# Side-chain changes in a minibinder against a carboxypeptidase regulatory-like domain

The starting design is a helical minibinder of 70 residues that lies across the β-strands of its target, a bacterial carboxypeptidase regulatory-like domain-containing protein. All structures and outcomes described here are computed predictions, not laboratory measurements.

Target sequence: MRNARRLCNLAAVIALFAVGTKAQDKKREAQLRTVRGVVTDKSDNALSGSVVFLKNMRTNSVRSSYTDDTGNYRFSGLDPNADYELHAEKDNAKSATRTVSSFDSRKDRNSATLPFP

Starting design: GLSESEQIDAFGEYLRQNDPENAEMRAKLTRAKRRTWLKLHMKQLGGGALRKFERELVEAAARVRAMRAA

Folding the sequences together gives this model.
Amino acid sequence: MRNARRLCNLAAVIALFAVGTKAQDKKREAQLRTVRGVVTDKSDNALSGSVVFLKNMRTNSVRSSYTDDTGNYRFSGLDPNADYELHAEKDNAKSATRTVSSFDSRKDRNSATLPFP
Amino acid sequence: GLSESEQIDAFGEYLRQNDPENAEMRAKLTRAKRRTWLKLHMKQLGGGALRKFERELVEAAARVRAMRAA
């Protein structure tokens, strides 16, 4: 009898914990971040034809995208509480590396220019 | 595992799900550029992230095979 009562109390605590966790996950998903920008050459002209890499510094996961005809890139669905590193690669060259921090996500500070030297 | 040709096709399907906003740009890329992109993408990964990506490619390859069989 005492063991069944303790197990019921544990299950109720676990269930309340799980409900709170799901509500927190939904709130974070609704606030997903988009990072965008442009890849440039040394003269600050837009440079198409690069692969842009985005690394989530919390998980070490990597996404990549190709720049469009205007040298622009975009990554959506990002965790606003994570820091990201970005760089571009083209023809054995690498752009400068930029960090977009979770602190910068406070409002619309979600862009980075990736200049090649 | 997957052949290189199967990996390139699977990577296209992977990107369709994981890079949805850039579909128009990806439609312009040659298969040779997609192969180069795939190799660069895998080079950025290590350890568990690379193993996870390889599993995702196998799943994407299965989806490509299923679509071609229909």
């Amino acid at each position: 009898m005492r063991n069944a009562r303790r197990l019921c109390n544990l299950a109720a605590v676990i269930a309340l914990f799980a409900v709170g966790t799901k509500a927190q996950d939904k709130k974070r998903e609704a606030q997903l971040r988009t990072v965008r920008g442009v890849v440039t050459d040394k003269s600050d002209n837009a440079l198409s034809g690069s692969v842009v890499f985005l690394k989530n510094m919390r998980t070490n996961s990597v996404r990549s995208s190709y720049t469009d005809d205007t040298g622009n890139y975009r990554f959506s669905g990002l965790d606003p509480n994570a820091d990201y590193e970005l760089h571009a690669e083209k023809d054995n060259a690498k752009s400068a590396t930029r960090t977009v921090s979770s602190f910068d996500s406070r409002k619309d500070r979600n862009s980075a220019t990736l200049p090649f030297p | 595992g997957l052949s290189e040709s199967e990996q390139i096709d699977a990577f296209g399907e992977y990107l369709r799900q994981n890079d949805p906003e850039n579909a128009e740009m990806r439609a312009k890329l040659t298969r040779a550029k997609r192969r180069t992109w795939l190799k660069l993408h895998m080079k950025q990964l290590g350890g568990g992230a690379l193993r996870k990506f390889e599993r995702e490619l196998v799943e994407a390859a299965a989806r490509v095979r299923a679509m071609r069989a229909a």

The binder's third helix rests W37 against target V51, S64, S65 and Y66, while its L40 and Q44 cover target F53. The second helix is more polar at the interface: E21 forms a salt bridge with target R74, and N22 hydrogen-bonds to target S65. From the binder's loops, L29 meets target Y66 and L45 meets target V62.

Each design is compared with the reference, the best design up to that point.

## Q to N at position 44

With Q to N at position 44, the design ranks higher and becomes the reference. The shorter amide gives up target V62, keeps its contact with F53 and hydrogen bond to E89, and adds a bond to H87. Its reach seems better matched to these polar neighbours.

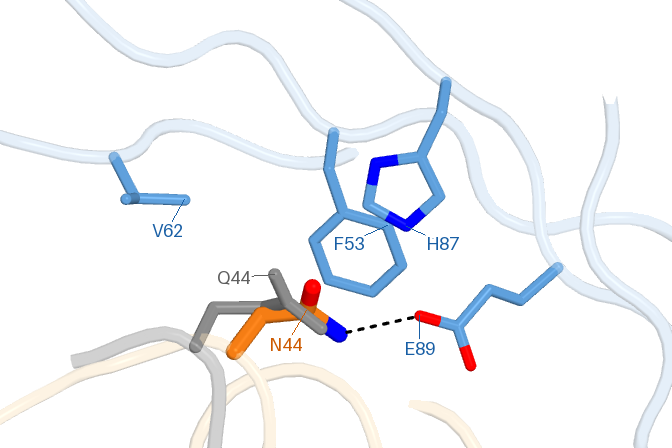
Q to N at position 44, with the old side chain in gray, the new one in orange, and target F53, V62, H87 and E89 in blue. Only one of the repeated predictions is pictured each time, with dashes for its possible hydrogen bonds; the text goes by what most predictions agree on, which may be fewer bonds.

## A to K at position 27, H to F at 41, K to R at 52

Combining A to K at position 27, H to F at 41 and K to R at 52 scores far below the reference. Only position 41 steadily contacts the target. There, phenylalanine lies against target F53, V62 and S64 but cannot make histidine's hydrogen bond to S64. That loss is a plausible cause, though the other changes may contribute.

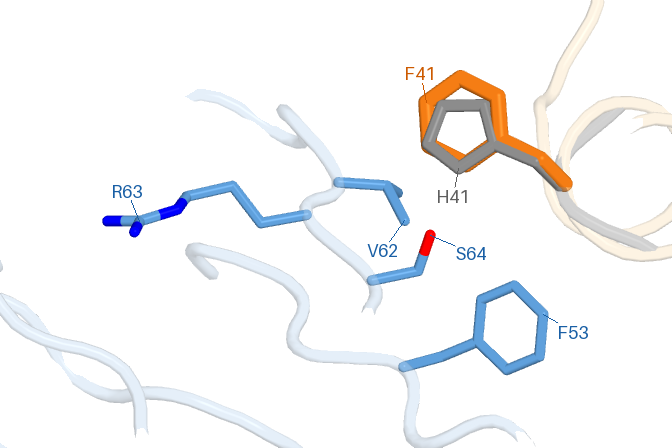
H to F at position 41, with target F53, V62, R63 and S64.

## K to H at position 43

Changing K to H at position 43 ranks lower. In the reference, this third-helix lysine forms a salt bridge with target E89. Histidine, shorter and mostly uncharged, finds no lasting partner, which suggests that the charge pair matters.

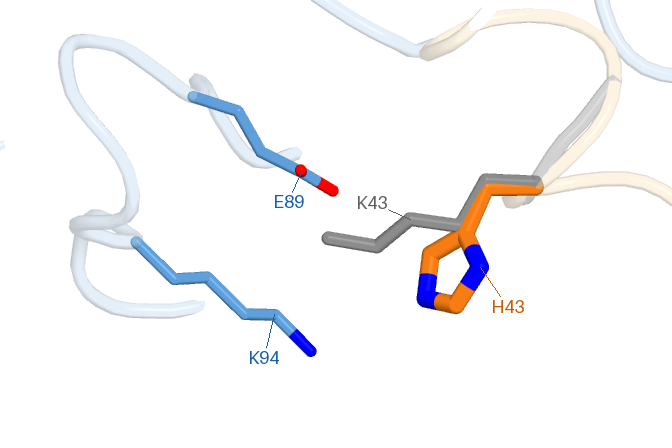
K to H at position 43, with target E89 and K94.

## E to Y at position 21, K to H at 33, K to A at 43

A design with E to Y at position 21, K to H at 33 and K to A at 43 ranks far lower. Tyrosine touches target S76 and G77 but forfeits glutamate's hydrogen bonds to S76 and its salt bridge, here with R63. Alanine loses the bridge to target E89, while histidine preserves the contacts with target Y66. The lost charge pairs are the likeliest explanation.

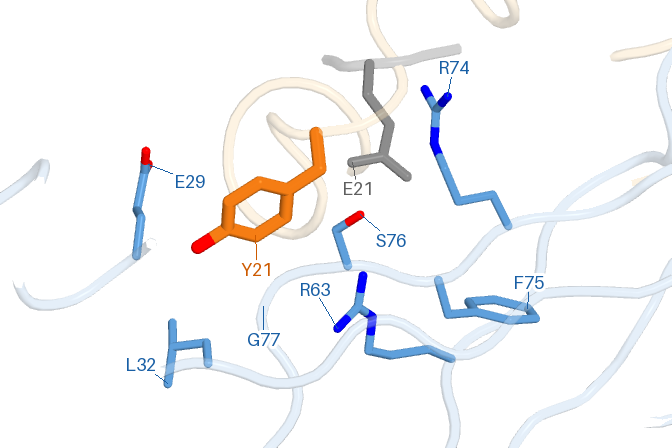
E to Y at position 21, with target R63, R74, S76 and G77.

## M to R at position 25, R to Y at 26, A to N at 49

Together, M to R at position 25, R to Y at 26 and A to N at 49 score above the reference, and all are carried forward. Where methionine leans on target Y66, arginine hydrogen-bonds to its backbone. Before and after, position 26 has no stable target contact and position 49 only grazes target N60. The new bond may help, but no single change can be credited.

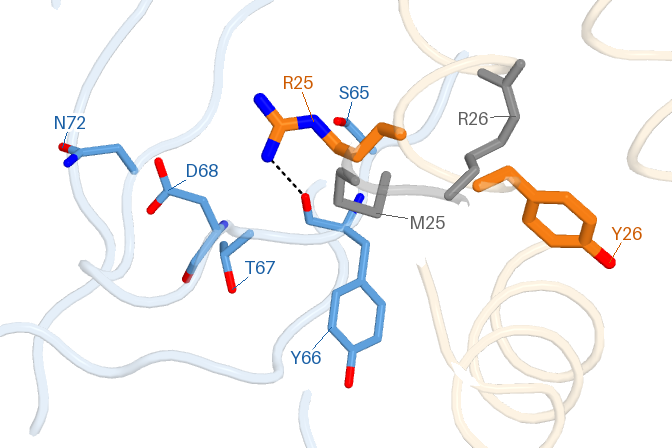
M to R at position 25 and R to Y at 26, with target S65, Y66, T67, D68 and N72.

## D to N at position 19

The change of D to N at position 19 leaves the ranking about level and is not kept. This loop residue trades a salt bridge with target R63 for glancing contact with S64 and F75. Binder N22 gains a hydrogen bond to the backbone of target R74, which may compensate.

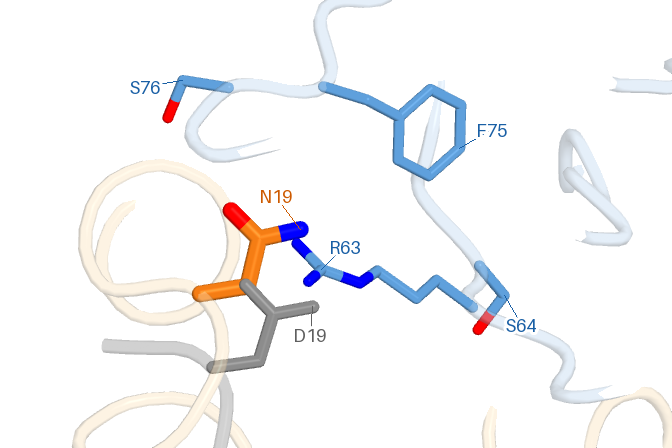
D to N at position 19, with target R63, S64, F75 and S76.

## D to E at position 19

With D to E at position 19, the design roughly ties with the reference, so aspartate stays. Glutamate retains the salt bridge to target R63 and also lies along that residue, to no evident benefit.

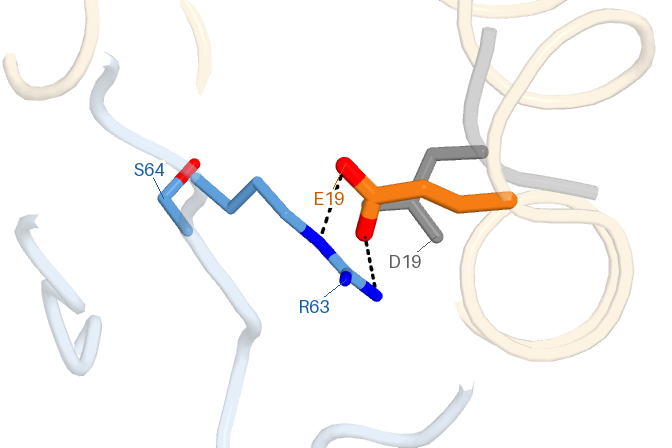
D to E at position 19, with target R63 and S64.

## R to A at position 25, L to V at 40, H to E at 41

The design carrying R to A at position 25, L to V at 40 and H to E at 41 ranks far lower. In the reference, these positions respectively engage the target's Y66 backbone, its V51, F53 and E89 patch, and its S64. The altered binder cannot be placed reliably, so there are no new contacts to explain the drop.

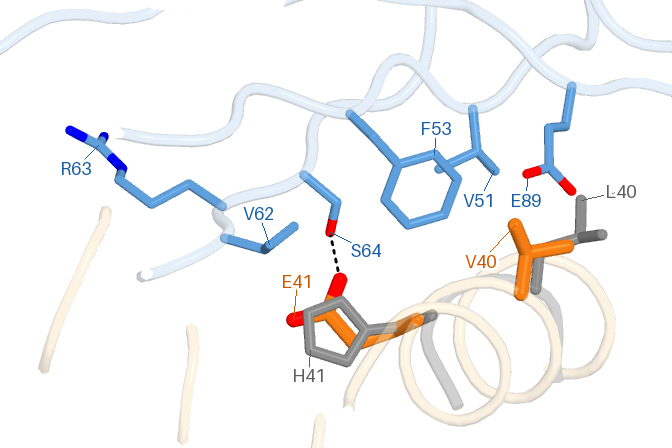
L to V at position 40 and H to E at 41, with target V51, F53, S64 and E89.

## N to T at position 22, W to Y at 37, L to V at 40

Changing N to T at position 22, W to Y at 37 and L to V at 40 scores below the reference. Threonine holds target S65 but loses the hydrogen bond to the S64 backbone. Tyrosine and valine keep their predecessors' partners, although these smaller side chains may cover them less fully. The individual effects cannot be separated.

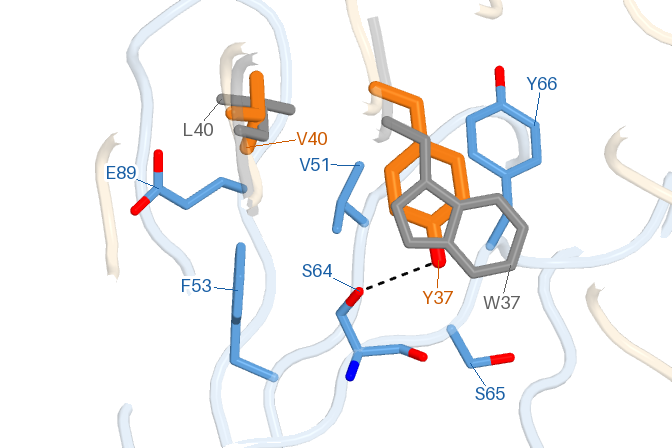
W to Y at position 37 and L to V at 40, with target V51, F53, S64, S65, Y66 and E89.

## D to L at position 19, N to T at 44, L to W at 45

With D to L at position 19, N to T at 44 and L to W at 45, the design scores far below the reference. Leucine touches target R63 without a salt bridge, threonine loses the hydrogen bond to target H87, and tryptophan remains against target V62. Binder K43 also loses its bridge to target E89, so the polar losses may add up.

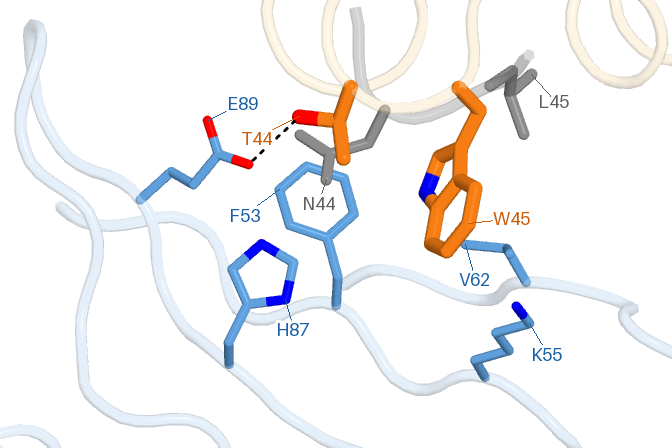
N to T at position 44 and L to W at 45, with target F53, V62, H87 and E89.

## L to W at position 45

On its own, L to W at position 45 ranks lower, so it probably accounts for part of the preceding drop. Both side chains meet target V62, and the contacts reveal no cause. The bulky indole may simply suit this loop less well.

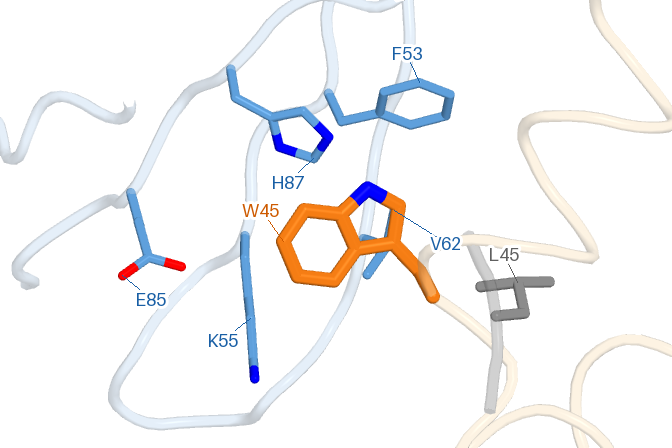
L to W at position 45, with target F53, K55, V62, E85 and H87.

## N to Q at position 22

The design with N to Q at position 22 scores above the reference and replaces it. Glutamine stays against target S65 and hydrogen-bonded to it, but exchanges a bond to the backbone of S64 for one to that of R74. The extra methylene appears to help the amide span these strands.

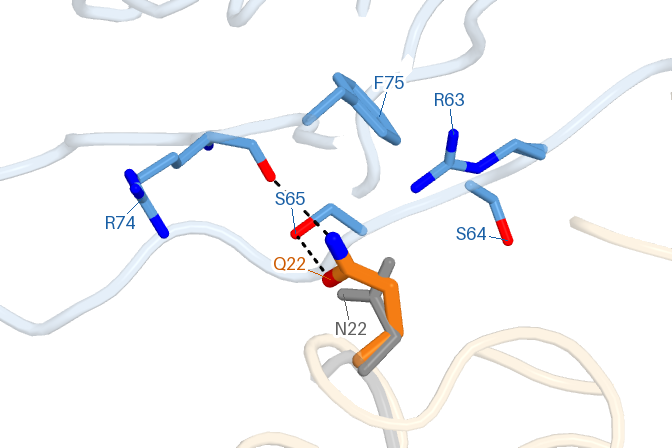
N to Q at position 22, with target S64, S65, R74 and F75.

## L to Y at position 40

Changing L to Y at position 40 ranks about the same, and leucine is retained. Tyrosine keeps target V51 and E89 and hydrogen-bonds to the backbone of D91 and N92. However, it leaves target F53, and binder W37 loses target V51. The polar gains may offset the hydrophobic losses.

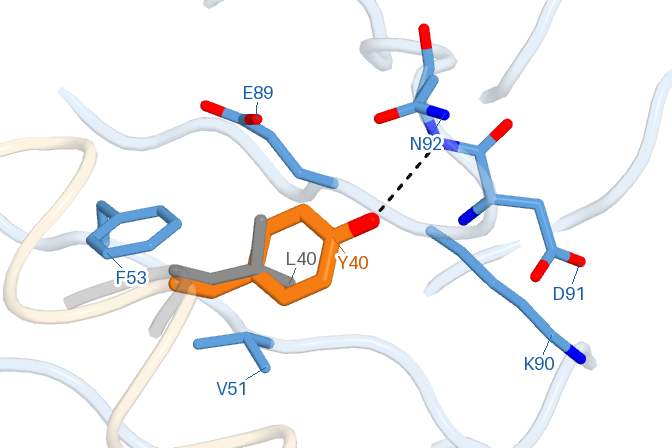
L to Y at position 40, with target V51, F53, E89, D91 and N92.

## L to F at position 29

With L to F at position 29, the design ranks far lower. Either side chain rests on target Y66, but the second helix changes its contacts. Binder R25 gains interactions with target S65, Y66 and T67, while binder E21 and Q22 lose their bonds to the target backbone at S76 and R74, respectively. The larger ring may draw the helix away from that strand.

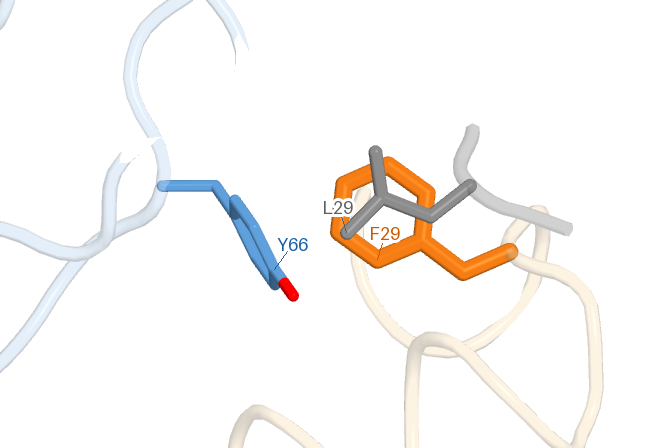
L to F at position 29, with target Y66.

## D to Q at position 19

The change of D to Q at position 19 scores roughly level with the reference and is not adopted. Glutamine touches target R63 without the salt bridge. As with asparagine, the charge seems dispensable.

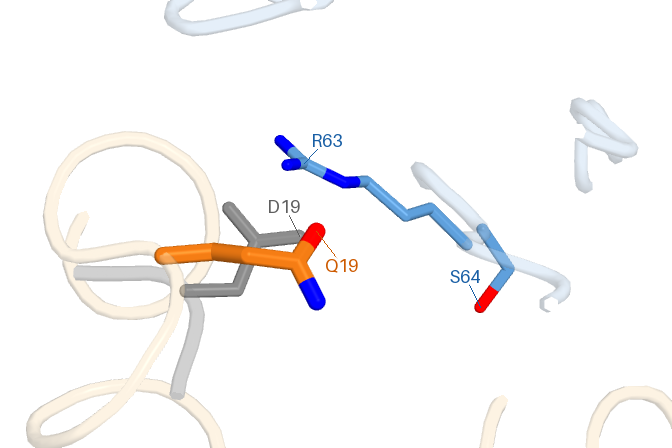
D to Q at position 19, with target R63 and S64.

## H to Q at position 41

A design with H to Q at position 41 scores below the reference. Both residues hydrogen-bond to target S64, so that bond alone does not explain the preference for histidine. Its rigid ring may fit better.

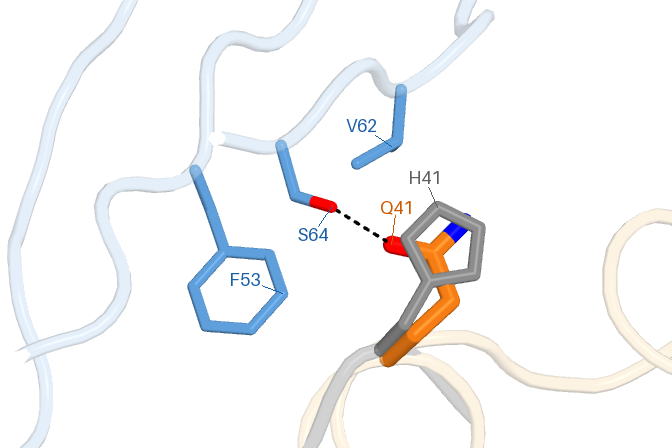
H to Q at position 41, with target F53, V62 and S64.

## The final design and what the target favors

The best design overall carries N to Q at position 22, M to R at 25, R to Y at 26, Q to N at 44 and A to N at 49. It ranks far higher than the starting design, and its interface is predicted with confidence.

Final design: GLSESEQIDAFGEYLRQNDPEQAERYAKLTRAKRRTWLKLHMKNLGGGNLRKFERELVEAAARVRAMRAA

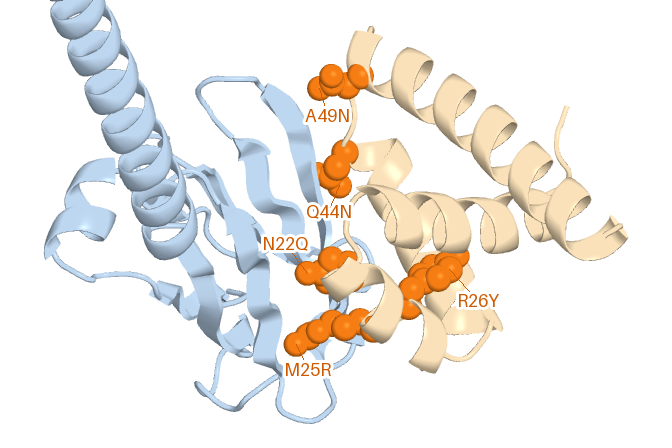
The final complex, with the target in pale blue, the binder in pale orange and the side chains that differ from the start as orange spheres.

The predictions favor a hydrophobic centre bordered by polar groups of suitable reach. Binder W37 and L40 cover the target surface around V51, F53 and Y66, with tyrosine tolerated at position 40. At loop positions 29 and 45, facing target Y66 and V62, leucine is preferred to the larger aromatics tried.

Around this centre, they favor glutamine at binder position 22 for target S65 and R74, histidine at 41 for target S64, lysine at 43 for target E89, and asparagine at 44 for target H87 and E89. Glutamate at binder position 21 and arginine at 25 also look useful, though only combined changes support them, while position 19 accepts an acid or an amide. The changes to avoid, by these predictions, are enlarging the loop leucines, replacing H41 and removing the positive charge at position 43.